Student: A tryptophan on a strand of the target sits amid the binding site. The target is a YolD-like family protein from Flavobacteriales, and the binder is an antibody Fv.

Target: MKTTTLAGTPTLIQKEDIPNLRFPKEPLQRSKDEQSILRKTLRDSMVLGNIHHRKIRIVFQDEEGIKEVRTTIWAADDRFIVLKKGVSIPVDRVVEITF

Starting Fv: VH: QVQLQQSGPRLVRPSQTLSLTCAISGDLVSNRADGWSWIRQSPSRGLEWLGRTFFTPYDFNEYAVSVKSRITVNPDTSRNQFTLQLNSVTPEDTALYYCARITDIDGLFLLDYWGQGTLVTVSS VL: QSALTQPASVSGSPGQSITISCTGTSSDVVILGGVTWYQQHPDKAPKVLLYYVSKRISGVSSRFSGSKSGNTASLTISGLQAEDQADYHCSSISLSSPFVFGGGTKLTVL

Tutor: Every structure and binding effect here is computed, not measured. H: and L: mark the binder's heavy and light chains, each numbered sequentially, and target residues have no prefix. Each candidate alters the template, the best design so far.

Student: L:Leu32, in CDR-L1, has no steady target contact. Does L:Leu32Asp impair binding?

Tutor: No, it improves predicted binding and enters the template. The aspartate hydrogen-bonds to His52, and L:Val30 meets Ile51 as L:Ile31 leaves Val47 and Ile51. A smaller, polar residue probably suits this spot better than leucine.

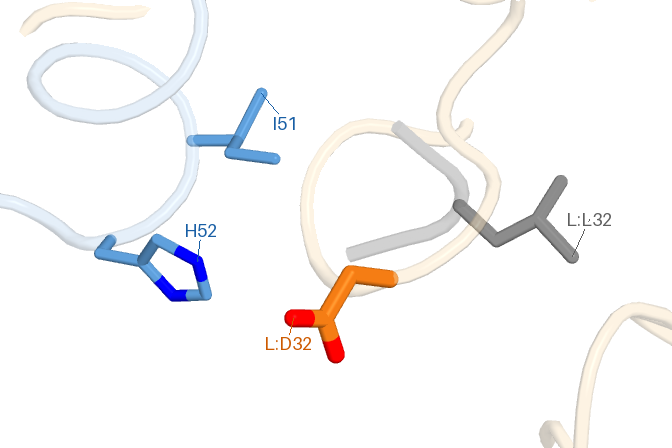
L:Leu32Asp near Ile51 and His52, with the old side chain gray, the new one orange and target residues blue. Each close-up shows one of several predicted models, with close polar atoms joined by dashes; the text follows the consensus of the predictions, so the two can differ.

Student: H:Phe60, in CDR-H2, lies against Ala75, Ala76, Asp77 and Val82. Would H:Phe60Val make binding worse or better?

Tutor: Far worse, by prediction. No reliable pose emerges, so the new contacts are unknown, but valine is probably too short to cover this patch.

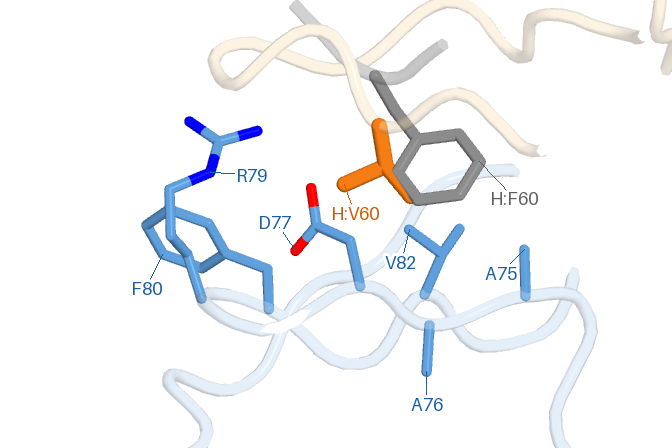
H:Phe60Val with Ala75, Ala76, Asp77 and Val82.

Student: H:Phe109, in CDR-H3, rests on Trp74. The H:Phe109Leu candidate and the template bind about equally: true or false?

Tutor: False; it is predicted to bind far better and becomes the template. Leucine still touches Trp74, while H:Asp104 gains a salt bridge with Lys84 and L:Ile93 contacts Ile51. Less bulk may let the loop settle around the tryptophan.

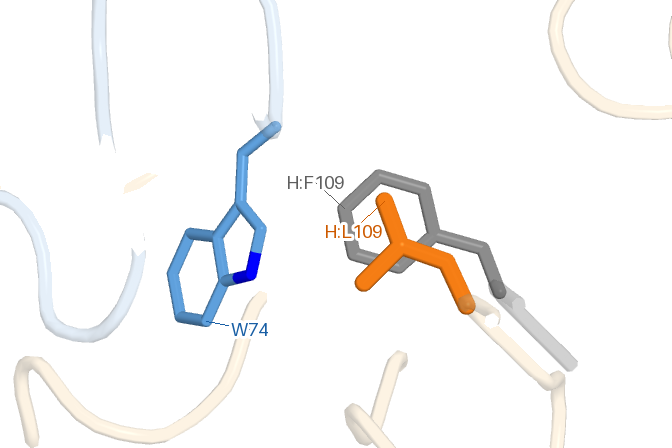
H:Phe109Leu beside Trp74.

Student: H:Phe60His puts a different ring on the patch from Ala75 to Asp77 and Val82. Is it worse than the template?

Tutor: Yes, it is modelled as worse. Histidine hydrogen-bonds to Asp77 and keeps Ala75 and Val82, but loses Ala76. The polar bond apparently cannot replace broad nonpolar coverage.

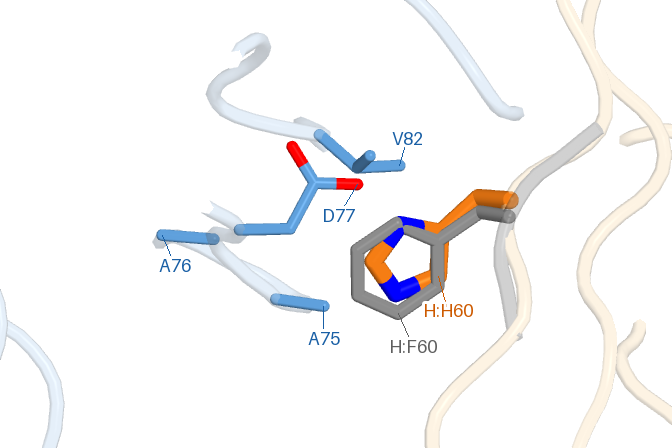
H:Phe60His with Ala75, Ala76, Asp77 and Val82.

Student: H:Ala33, in CDR-H1, only grazes Trp74 and Lys85. True or false: with H:Ala33Asp, the Fv no longer binds as well?

Tutor: False; expected binding is about the same, so the template stays. Aspartate forms a salt bridge with Lys85, and Ile51 trades L:Ile93 for L:Asp32. The bridge may only repay the cost of taking water from the charges.

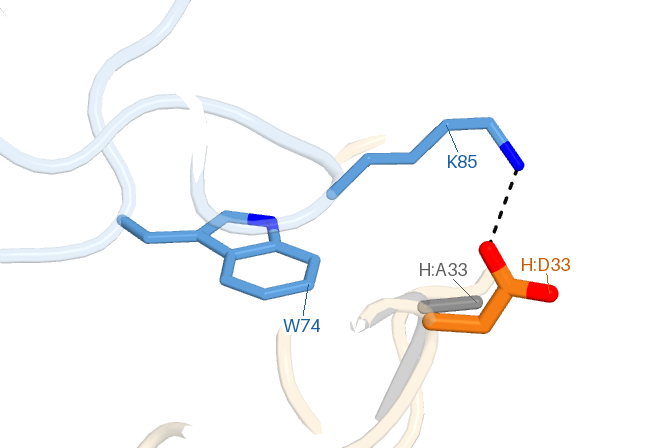
H:Ala33Asp near Trp74 and Lys85.

Student: H:Phe54, in CDR-H2, presses against Trp74. Does H:Phe54Trp impair binding?

Tutor: Yes, predicted binding falls sharply. The larger ring reaches Trp74 and Ala75, and L:Tyr52 meets Ile51. But H:Arg32 loses Lys85, H:Thr56 loses Val82, and L:Asp32 loses its bond to His52. The bulk probably shifts the whole fit.

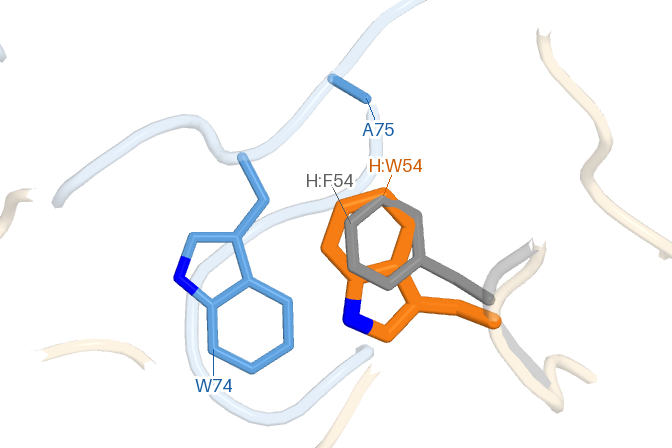
H:Phe54Trp beside Trp74 and Ala75.

Student: H:Arg32, in CDR-H1, leans on Lys85. Would H:Arg32Gln be worse or better?

Tutor: Neither, in the predictions. Glutamine exchanges that contact for a hydrogen bond between its backbone and that of Gly86, suggesting that the positive charge is dispensable.

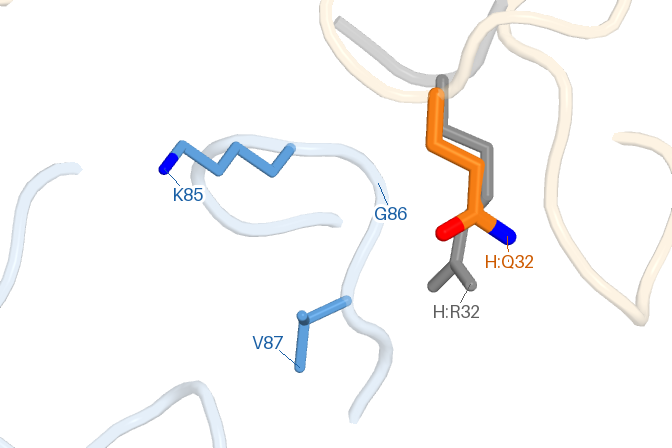
H:Arg32Gln with Lys85, Gly86 and Val87.

Student: L:Asp32 touches His52 and hydrogen-bonds to it. Suppose I claim that L:Asp32Ser binds about as well as the template. True or false?

Tutor: True, as computed, though serine only brushes Ile51 and His52. The earlier gain may therefore owe more to removing leucine than to the hydrogen bond. Aspartate stays.

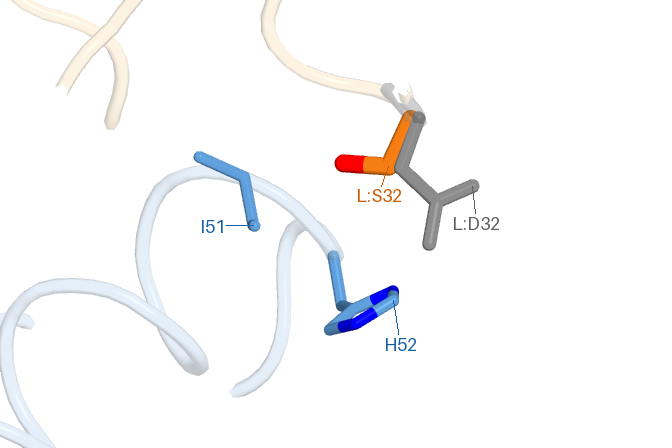
L:Asp32Ser near Ile51 and His52.

Student: H:Tyr58, in CDR-H2, sits against Phe80 and Ser88. Is the H:Tyr58Phe candidate worse?

Tutor: No, it is predicted to be equivalent. Both contacts persist, and L:Leu95 reaches Arg43. The hydroxyl seems to contribute little.

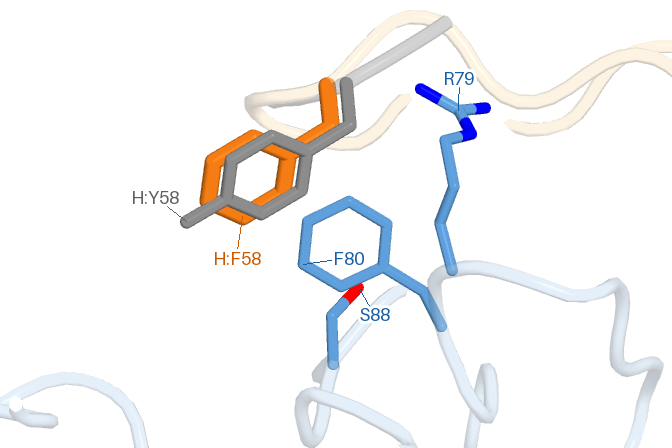
H:Tyr58Phe with Arg79, Phe80 and Ser88.

Student: H:Arg32Lys replaces the arginine resting on Lys85. True or false: binding no longer matches the template's?

Tutor: False; modelled binding is just as good. Lysine keeps that contact, and L:Leu95 meets Arg43. Long polar side chains appear interchangeable here.

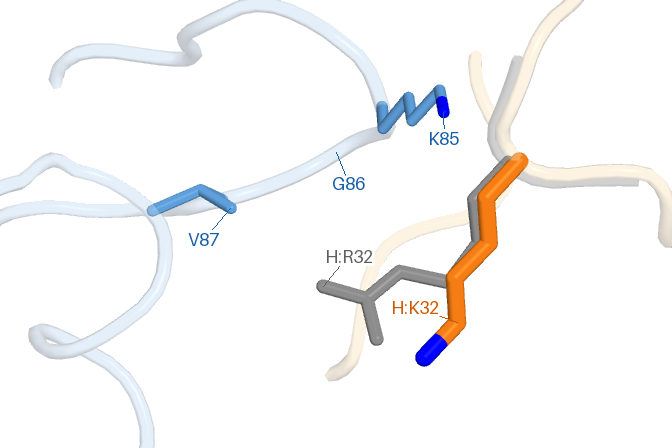
H:Arg32Lys with Lys85, Gly86 and Val87.

Student: H:Thr56, in CDR-H2, nestles against Val82 and Gly86. Does H:Thr56Ser impair binding?

Tutor: Yes, predicted binding is impaired. Serine loses Val82 and scarcely reaches Gly86. Threonine's methyl group probably fills a small nonpolar gap.

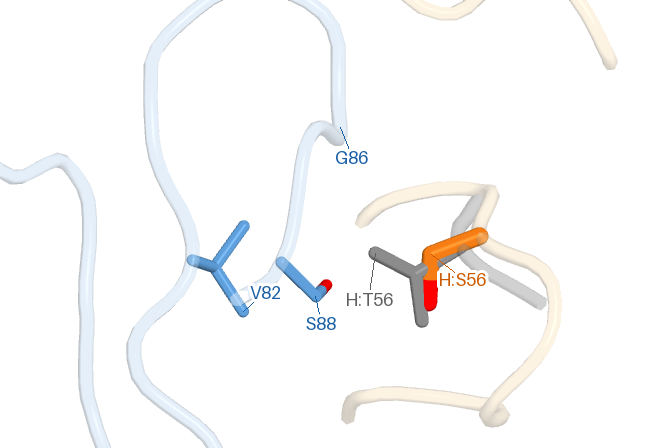
H:Thr56Ser with Val82, Gly86 and Ser88.

Student: H:Asp106, in CDR-H3, hydrogen-bonds through its backbone to His53. Would H:Asp106Asn make binding worse or better?

Tutor: Neither, as modelled. Asparagine keeps the bond and rests against His53, while L:Tyr52 meets Ile51. A backbone bond presumably needs no side-chain charge.

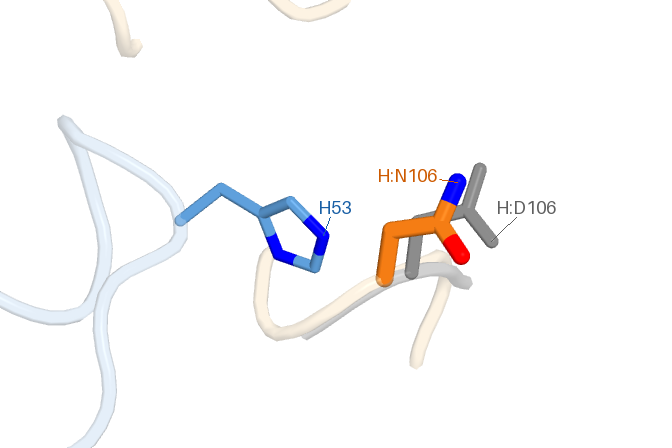
H:Asp106Asn beside His53.

Student: H:Tyr58Trp enlarges the ring touching Phe80 and Ser88. Candidate and template bind about equally: true or false?

Tutor: True, by prediction. Tryptophan keeps both contacts and adds a backbone hydrogen bond to Arg79, while L:Asp32 meets Ile51 and L:Leu95 meets Arg43. This position seems to have room for various aromatic rings.

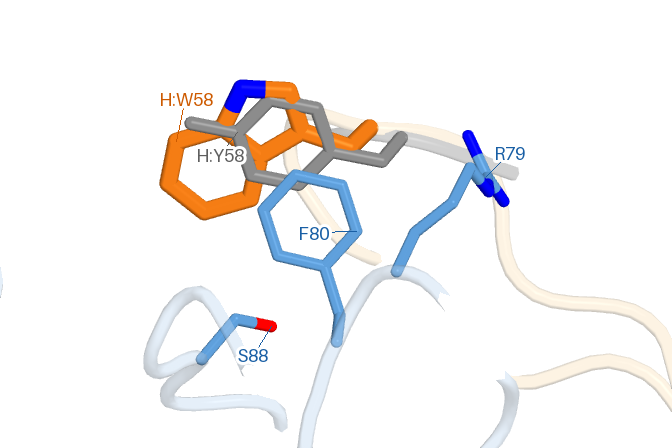
H:Tyr58Trp with Arg79, Phe80 and Ser88.

Student: H:Asp34, in CDR-H1, hardly reaches Trp74. Is H:Asp34Tyr worse than the template?

Tutor: No, it is predicted to be better and is carried forward. Tyrosine also only skims Trp74. L:Asp32 gains Ile51 and L:Leu95 gains Arg43, but both do so with H:Tyr58Trp without benefit, so the contacts leave this gain unexplained.

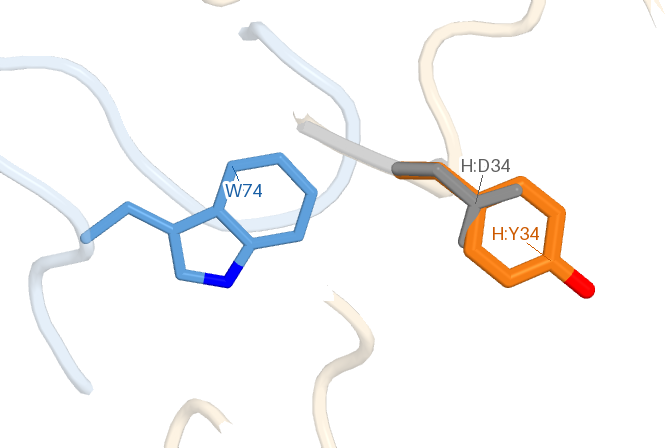
H:Asp34Tyr near Trp74.

Student: H:Phe60 still covers Ala75, Ala76, Asp77 and Val82. True or false: with H:Phe60Met, the Fv no longer binds as well?

Tutor: True, it is expected to bind less well. Methionine touches the same residues, so the difference may lie in phenylalanine's flat, rigid shape.

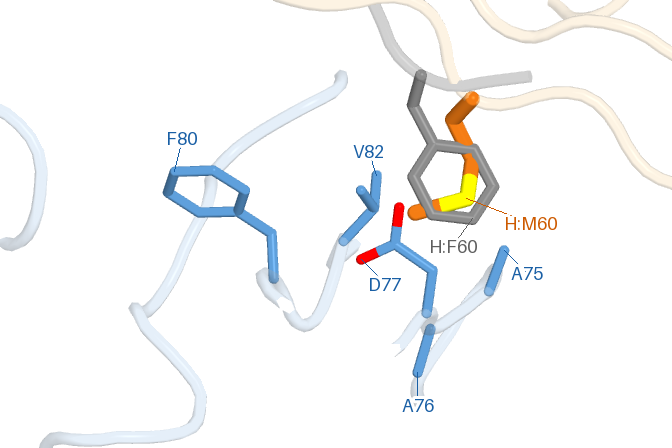
H:Phe60Met with Ala75, Ala76, Asp77, Phe80 and Val82.

Student: Does H:Asp106Ser, at the position whose backbone bonds to His53, impair binding?

Tutor: No; computed binding is left intact, and the template stays. Serine touches His53 without that bond, and L:Leu95 loses Val47. Even the backbone bond appears dispensable.

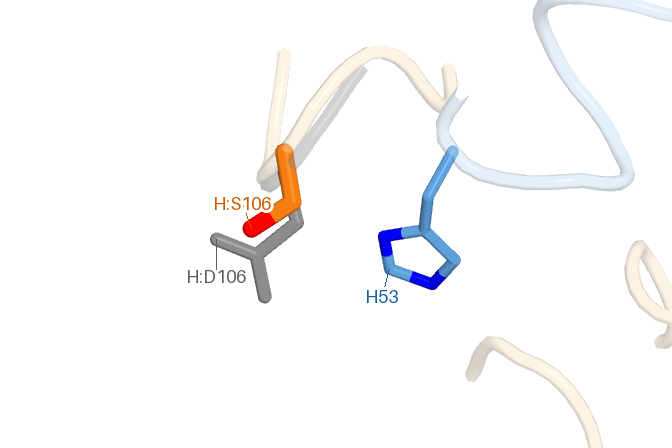
H:Asp106Ser beside His53.

Student: Which design is best overall?

Tutor: The one with L:Leu32Asp/H:Phe109Leu/H:Asp34Tyr. It is predicted to bind far better than the start, with a confidently modelled interface.

Its sequence: VH: QVQLQQSGPRLVRPSQTLSLTCAISGDLVSNRAYGWSWIRQSPSRGLEWLGRTFFTPYDFNEYAVSVKSRITVNPDTSRNQFTLQLNSVTPEDTALYYCARITDIDGLLLLDYWGQGTLVTVSS VL: QSALTQPASVSGSPGQSITISCTGTSSDVVIDGGVTWYQQHPDKAPKVLLYYVSKRISGVSSRFSGSKSGNTASLTISGLQAEDQADYHCSSISLSSPFVFGGGTKLTVL

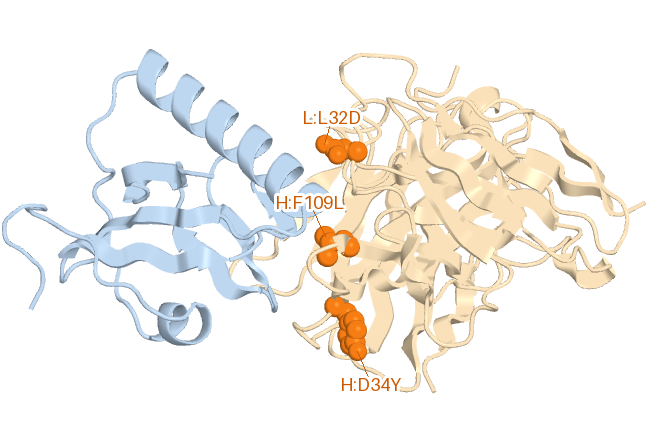
The whole final complex, with the target pale blue, the binder pale orange and side chains that differ from the start as orange spheres.

Student: So what does this target want from a binder?

Tutor: The predictions favor well-sized nonpolar side chains around Trp74: phenylalanine at H:54 and leucine at H:109, with H:Asp104 bonding to both Trp74 and Lys84. They favor phenylalanine at H:60 and threonine at H:56 over the patch around Val82, and tyrosine at H:34 for unclear reasons. Beside His52, L:32 does best small and polar. L:Tyr52, L:Ile93 and L:Leu95 cover the helical surface around Val47 and Ile51, though no change tests them.

H:58 accepts each aromatic tried, and H:32 and H:106 tolerate other polar residues. The predictions argue against extra bulk at H:54 or H:109, trimming H:56, and a short, polar or flexible replacement at H:60. An added hydrogen bond or salt bridge alone is no reason to expect tighter binding.